# Redesigning a minibinder for an FMN reductase

The target is FMN reductase from Neolewinella, possibly one domain of it: MAKTLIVMGSARADGNTALAARSLKDSMGGKIINLLDHRIAPFDYGNDYPIDDAFLSMIKRVVIYDRLILASPVYWYSMSGPMKQFLDRFTDLLTYHKDLGRRLRGKELGVLSCSGDATVNPGFYEPFRLTADYLGMPYGPEHHAWVRGSRVELLEVK

The starting design is a 66-residue minibinder: SKSRSRILRREFQRWWDEIWLEALELAKRLASSSGGGDSDDVDDLIDIFLEFLDKKFPPFFLLLAR

Co-folded model of the target and the binder:
């Protein structure tokens, strides 16, 4: 059975993204990691990060799994700041940590969006799809969590 | 110098990436040779071990490279 890791990036430690990620995990199995529980510094051209920076450890966690699901709220048609910061750091996998980055090839990359709307602008997913293509990761699935209060409805977008 | 220290830390991280990836491949081979329907428990233990190695070992060595 394919092992799934759900990495959630929201502006808050709890909230709609956490509800959405839990709902998806209940539906398909897997493990959840919250980016807010780990220090991931912004991308640095000098590759100079605090000793407790967790980006490389997070990627090593991803490498163990067969499928990565990136879970983010929809903020201004796009991913959250924490999620964008995480993806920016993937640059290090093309430069200083190529062997680790090459281990992403062949792993599935999927997306879980969440919002108070039943639909999502398709442009929300495009950066994730292009990232997957560039990294050699088969792309899919795309799920949307329509969240109203504590109610979560999972919709398969693609 | 700061520049030299940065280079040493970066080279250690590259080396540790290689070592860690070799440990992952060994663990996968050991898990596959164990066979059977209870391999999920073995896989979970291997995942925990690999995560532990990455969390414990590199921070100590990176402090020494300062």
């Amino acid at each position: 059975m394919a092992k799934t890791l759900i990495v959630m990036g929201s502006a808050r430690a709890d909230g709609n993204t956490a509800l959405a990620a839990r709902s998806l995990k209940d539906s398909m199995g897997g493990k959840i990691i919250n980016l807010l529980d780990h220090r991931i510094a912004p991308f640095d051209y000098g590759n100079d990060y605090p000793i407790d920076d967790a980006f490389l450890s997070m990627i090593k966690r991803v490498v163990i799994y067969d499928r990565l699901i990136l879970a983010s709220p929809v903020y201004w048609y796009s991913m959250s700041g924490p999620m964008k910061q995480f993806l920016d750091r993937f640059t290090d996998l093309l430069t200083y940590h190529k062997d680790l980055g090459r281990r992403l090839r062949g792993k599935e990359l999927g997306v879980l969006s969440c919002s108070g709307d039943a639909t999502v602008n398709p442009g929300f997913y495009e950066p994730f799809r292009l990232t997957a293509d560039y990294l050699g990761m088969p792309y899919g699935p795309e799920h949307h969590a329509w969240v109203r209060g504590s109610r979560v409805e999972l919709l398969e977008v693609k | 110098s700061k520049s030299r220290s940065r280079i040493l830390r970066r080279e250690f991280q590259r080396w540790w990436d290689e070592i860690w990836l070799e440990a992952l491949e060994l663990a996968k081979r050991l898990a596959s040779s164990s066979g059977g329907g209870d391999s999920d428990d073995v896989d979970d233990l291997i995942d925990i071990f690999l995560e532990f190695l990455d969390k414990k070992f590199p921070p100590f060595f990176l402090l020494l490279a300062r």

All structures here are computed, and every reported effect on binding comes from a calculation rather than an experiment.

1. L21Q with L62E is predicted to diminish binding. L21, in the binder's first helix, rests against the target's D99, L100 and R103, while L62, in the second, meets the target's I51. The variant cannot be placed reliably, perhaps because polar side chains make poor partners for leucine and isoleucine. The starting design remains the current lead.

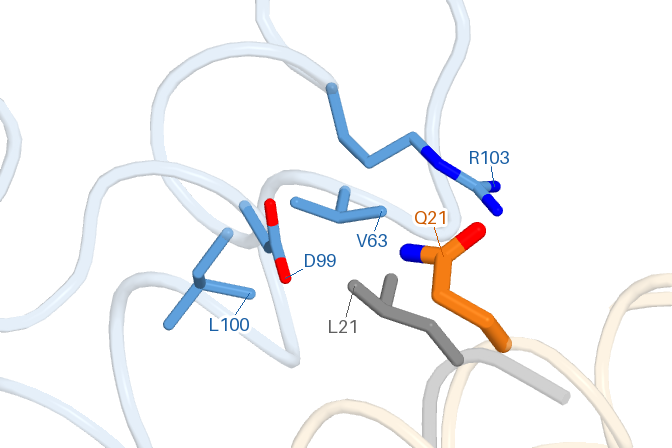
L21Q, overlaid on the earlier pose near the target's V63, D99, L100 and R103, with the old side chain gray, the new one orange and target residues blue. Dashes in these pictures mark polar contacts in a single prediction; the text counts only contacts that most of the models share.

2. With R10K, L21Q, E51R and R66F, predicted affinity falls. The binding position is uncertain, so only the old contacts offer clues. Besides altering L21 again, this variant puts a positive charge where E51 forms a salt bridge with the target's R61, inviting repulsion. R10 lies against the target's Y96, and R66 only grazes its I51. None of these mutations is kept.

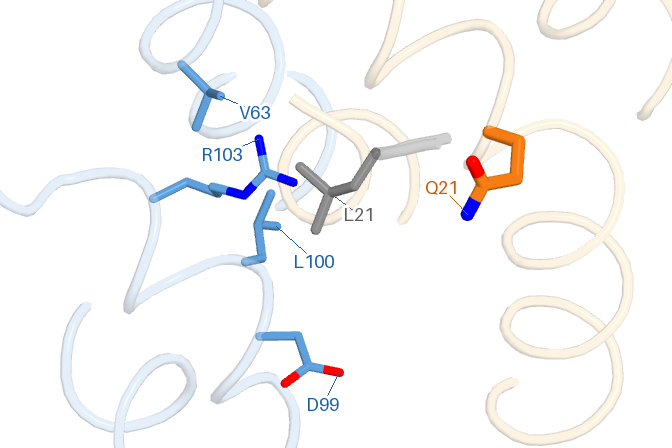
L21Q, overlaid on the earlier pose beside the target's V63, D99, L100 and R103.

3. R9K, W20F, D43V and D54E together are predicted to boost binding greatly. F20 keeps the tryptophan's contacts with the target's K60 and I64 and adds V63 and L100. Where D43 had no steady partner, V43 nestles against the target's K3, I64 and Y65. E54 gives up a salt bridge to the target's K60 but keeps a hydrogen bond to S57 and reaches H38. K9 retains the salt bridge to the target's D48 and adds a hydrogen bond to the Y49 backbone. Better coverage of the hydrophobic patch around the target's I64 is a plausible explanation, though no single mutation can take the credit. This becomes the current lead.

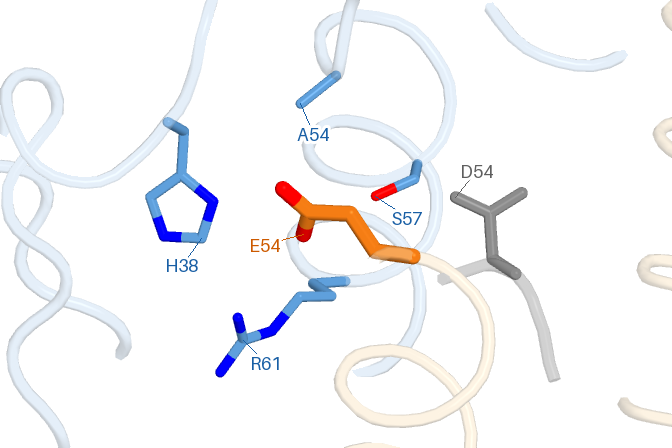
D54E near the target's H38, A54, S57 and R61, with the old binder overlaid on the new pose.

4. The variant carrying D17I, L24E, E25R and I46T is expected to be a much weaker binder. It has no dependable placement. In the current lead, D17 forms a salt bridge with the target's K60 and a hydrogen bond with H97, neither of which an isoleucine side chain can make. E25R sets a like charge against the target's R103, and the other mutations put polar groups beside its I64.

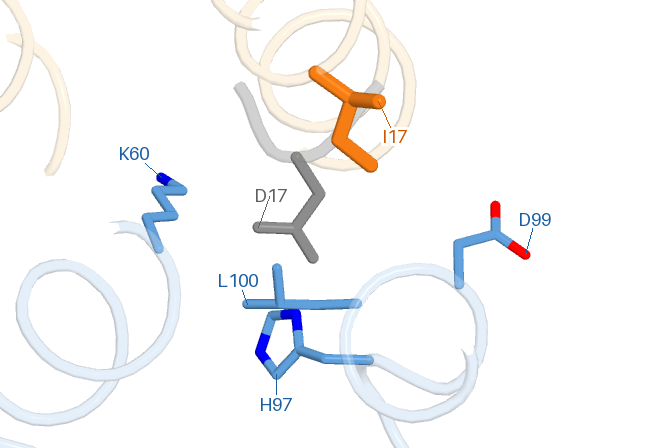
D17I with the target's K60, H97, D99 and L100.

5. Combining R6H, F20D, P58L and A65Y is computed to be highly unfavorable. The complex becomes uncertain. F20D is a natural suspect, since it drops a charge among the target's V63, I64 and L100. However, R6H also removes the arginine paired with the target's D48, and P58L changes a contact with its D52. A65 has no steady partner.

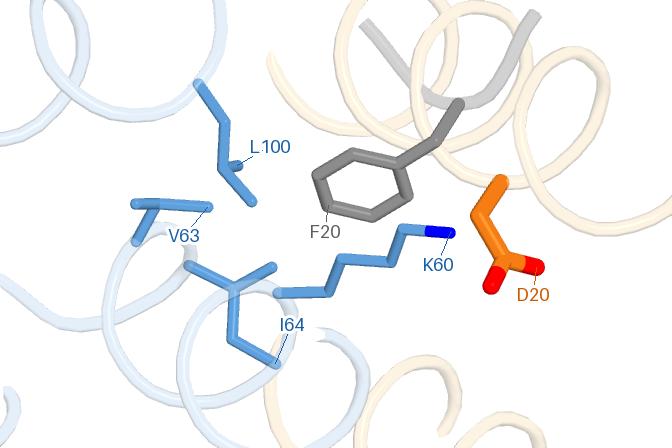
F20D among the target's K60, V63, I64 and L100.

6. Predicted affinity falls with I46S and D47E. S46 still touches the target's I64, but offers less hydrophobic surface. E47 keeps the salt bridge to the target's R61 and gains a hydrogen bond to Y65, while losing the K31 salt bridge and contact with I64. The binder's L24 also slips off that isoleucine, so thinner coverage there may contribute. The current lead stands.

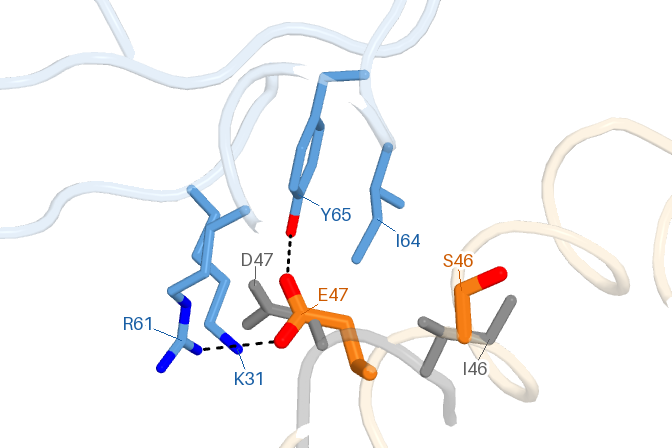
D47E and I46S near the target's K31, R61, I64 and Y65.

7. R14Q, D17V and F61Y are predicted to diminish binding sharply. R14 lies against the target's Y96 and hydrogen-bonds to its backbone, and F61 touches the target's I51. What their replacements do is unclear because no convincing complex emerges. Valine at position 17, like isoleucine, lacks the acidic group that engages the target's K60 and H97.

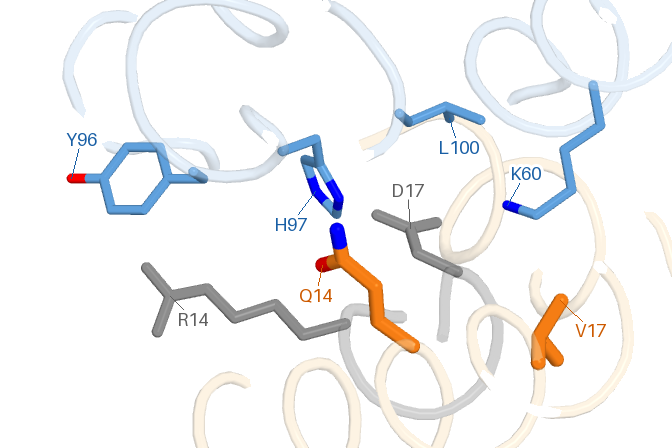
D17V and R14Q, overlaid on the earlier pose near the target's K60, Y96, H97 and L100.

8. K2R, D17V and S39P make for what is expected to be a far weaker binder. Its position on the target is unresolved. Neither K2 nor S39 has a steady contact in the current lead, which points toward the loss of D17, although a proline could also disturb the second helix.

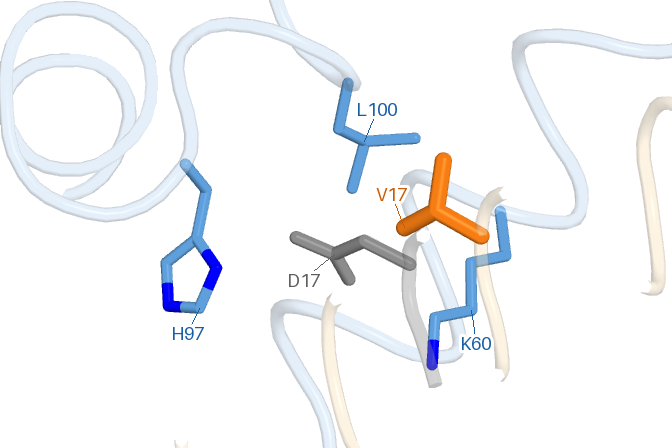
D17V beside the target's K60, H97 and L100.

9. With R6K, R10Q and R14Q, predicted affinity rises. K6 stays against the target's D48 but trades the salt bridge for a hydrogen bond to the G46 backbone. Q10 leaves the target's Y96 and bonds to the N47 backbone, while Q14 preserves the bond to the Y96 backbone. Shorter polar side chains may fit these exposed backbone groups better. R14Q also appeared in variant 7, so it is evidently tolerable in other company. All three mutations enter the current lead.

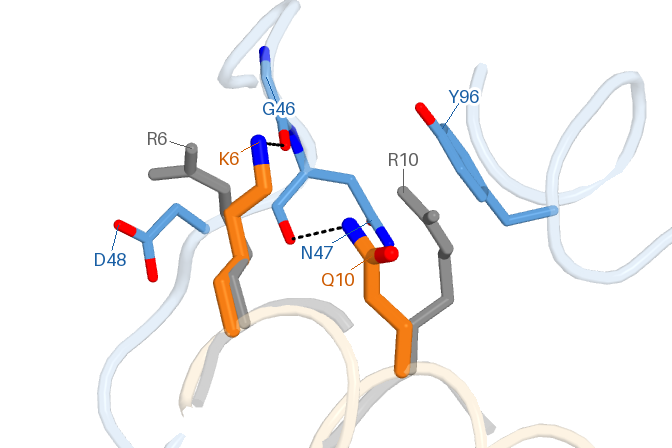
R6K and R10Q with the target's G46, N47, D48 and Y96.

10. Pairing D17V with E51A is computed to be strongly unfavorable. No reliable binding arrangement is found. The mutations remove the acids that pair with the target's K60 and R61, respectively, probably leaving these neighboring positive charges short of partners.

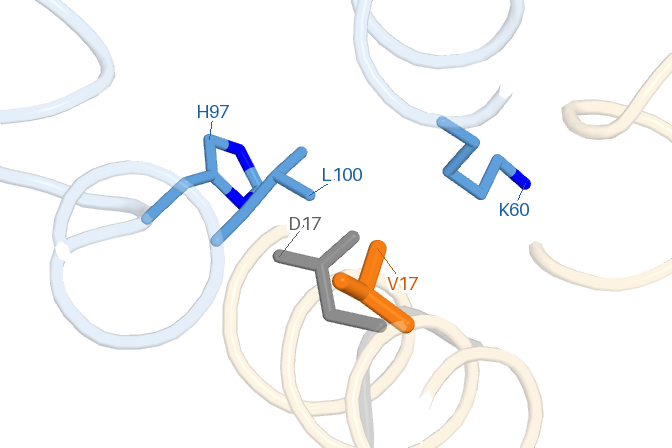
D17V facing the target's K60, H97 and L100.

11. For D17V with K55A, predicted affinity drops steeply. The placement is again uncertain. The binder's K55 has no steady target contact, and alanine generally suits a helix, so this is the clearest hint so far that D17 matters.

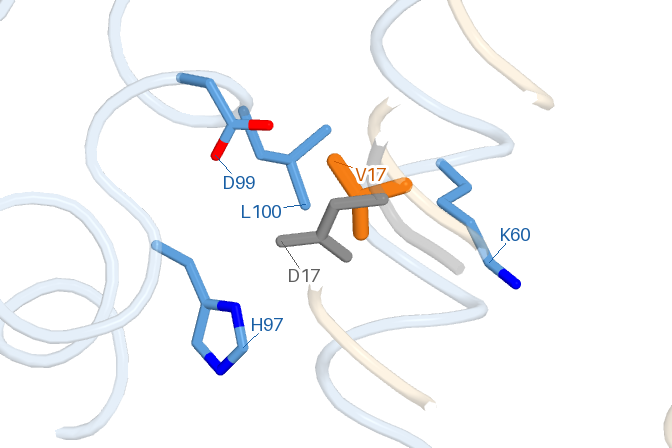
D17V near the target's K60, H97, D99 and L100.

12. V43A and F61V are predicted to diminish binding substantially. Where V43 sat against the target's K3, I64 and Y65, alanine only brushes the first two. V61 similarly makes just glancing contact with the target's I51, which the binder's K9 also leaves. Both smaller side chains probably leave hydrophobic surface poorly covered.

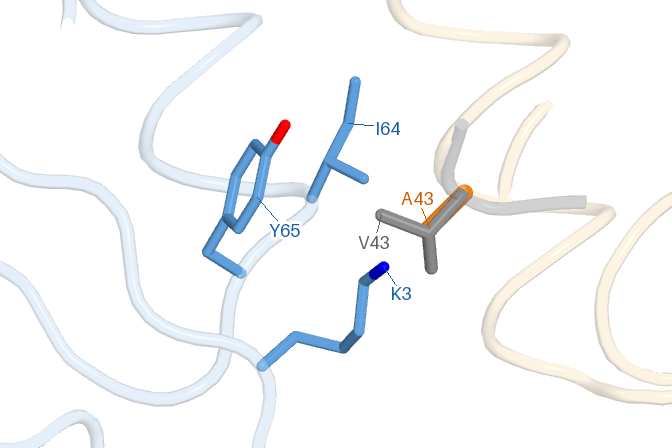
V43A with the target's K3, I64 and Y65.

13. A variant with L50F, E51D, F61L and L62V is expected to bind much more weakly. L50 lies along the target's K60 and R61, but F50 finds no steady contact, so extra bulk does not ensure a better fit. L61 only skims the target's I51. D51 keeps the salt bridge to the target's R61, and V62 still meets its I51, making positions 50 and 61 the likelier causes.

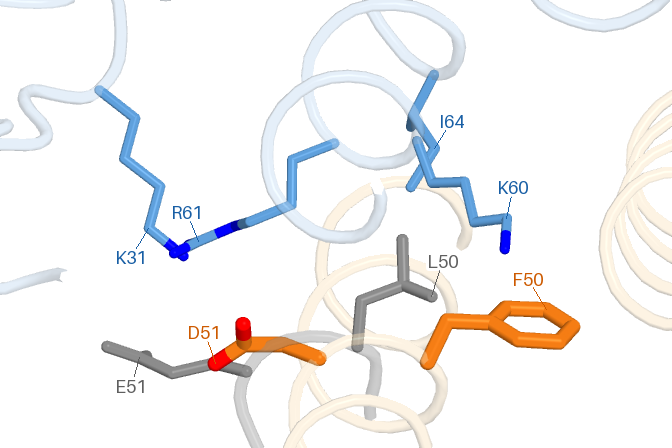
L50F and E51D near the target's K31, K60, R61 and I64.

14. Q13D with P59E is predicted to boost binding. D13 touches the target's L56 just as glutamine did, and position 59 has no steady contact before or after. Elsewhere, the binder's Q10 gains a hydrogen bond to the target's G46 backbone and D47 gains one to Y65, while K9 exchanges its bonds to the target's D48 and Y49 for contact with P50. These mixed shifts do not clearly explain the gain. The variant becomes the current lead.

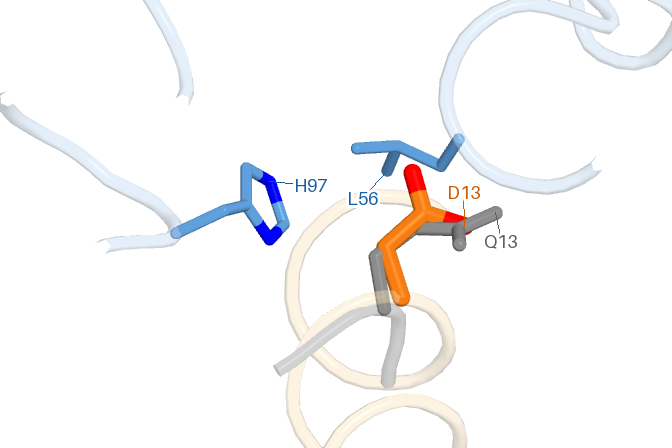
Q13D beside the target's L56 and H97.

15. A23Q plus L24H is computed to be very unfavorable. A23 has no steady partner, and L24 only lightly touches the target's V63, I64 and R103, so the old contacts explain little. The variant cannot be positioned with confidence, and crowding or altered helix packing is only a guess.

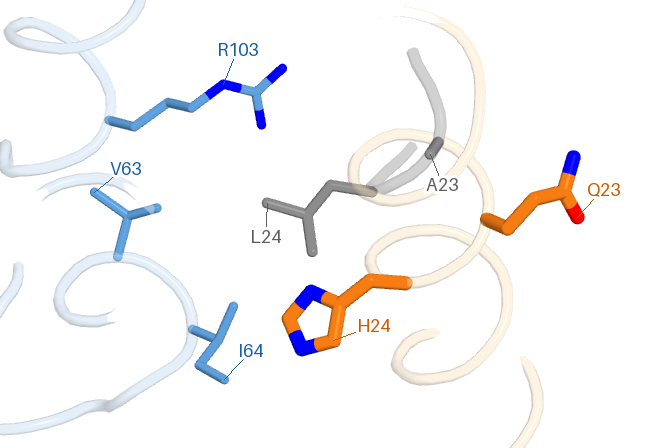
L24H and A23Q near the target's V63, I64 and R103.

16. Predicted affinity falls a long way with K9Y and W16D. In the current lead, K9 rests on the target's P50 and I51, and W16 lies against its K60. Aspartate might seem a good partner for that lysine, but it sacrifices a broad aromatic surface. With no trustworthy complex, the two effects cannot be separated.

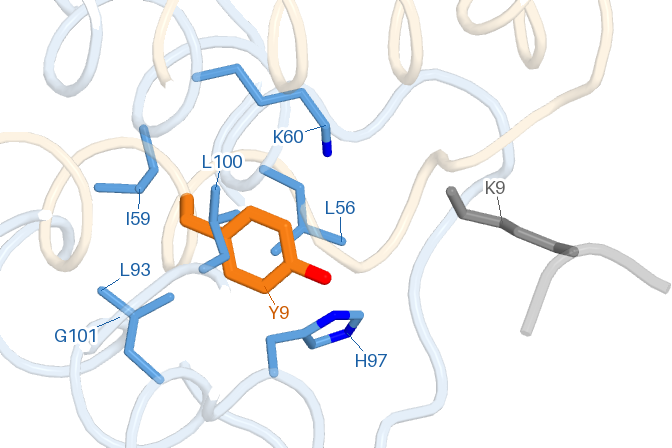
K9Y, overlaid on the earlier pose, with the target's L56, I59, K60, L93, H97, L100 and G101.

17. K2R, D17V and S39P, now applied to the current lead, are predicted to diminish binding severely. As in variant 8, the binder has no settled placement. The mutations adopted since then apparently cannot compensate, and D17's bonds to the target's K60 and H97 remain the most evident loss.

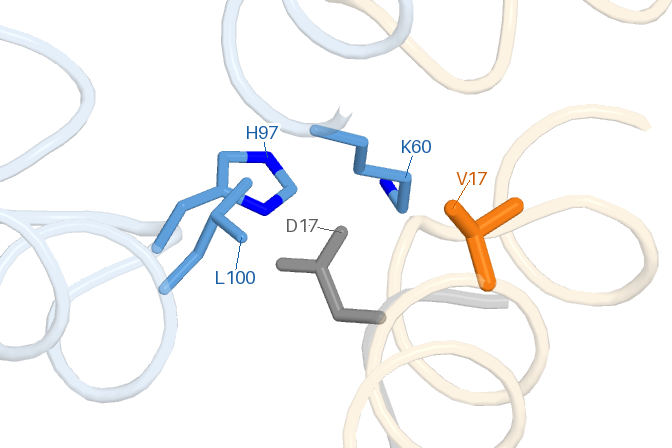
D17V, overlaid on the earlier pose near the target's K60, H97 and L100.

The best design overall is variant 14, which carries R6K, R9K, R10Q, Q13D, R14Q, W20F, D43V, D54E and P59E. Its interface is modelled with confidence, and it is expected to be a much stronger binder than the starting design.

Its sequence is: SKSRSKILKQEFDQWWDEIFLEALELAKRLASSSGGGDSDDVVDLIDIFLEFLEKKFPEFFLLLAR

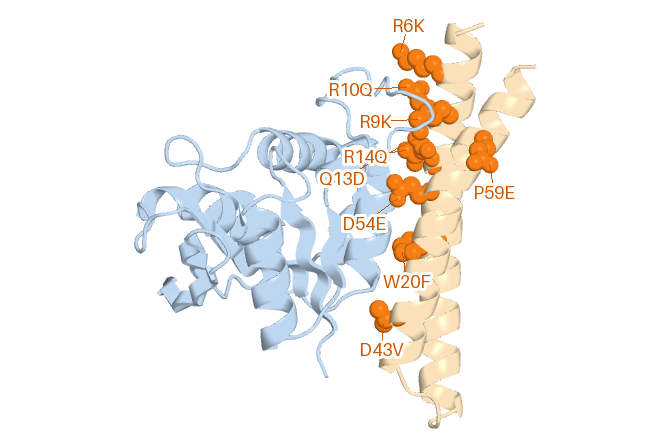
The final complex, with the target pale blue, the binder pale orange and side chains that differ from the start shown as orange spheres.

For this target, the predictions favor hydrophobic side chains that fit closely. The binder's F20, V43, I46 and L50 surround the target's I64, F20 and L21 cover its L100, and P58 and L62 meet its I51. Variants that shrink these side chains or make them polar fare worse, as does the one with phenylalanine at position 50. The same goes for variants that replace the binder's aromatic W16 or F61.

Around these patches, the predictions favor acids opposite the target's positive charges. The best supported is the binder's D17, which engages the target's K60 and H97: every variant with valine or isoleucine there is predicted to bind far more weakly. The binder's D47 and E51 pair with the target's R61, D44 with its K3 and E25 with its R103, while E54 hydrogen-bonds to its H38. Glutamines at binder positions 10 and 14 suit the target's exposed backbone at G46, N47 and Y96.

The changes to avoid, on these predictions, are removing the acid at position 17, placing positive charges opposite the target's arginines and putting charges into its hydrophobic patch. Because every variant combines mutations, each preference for a single position remains an inference.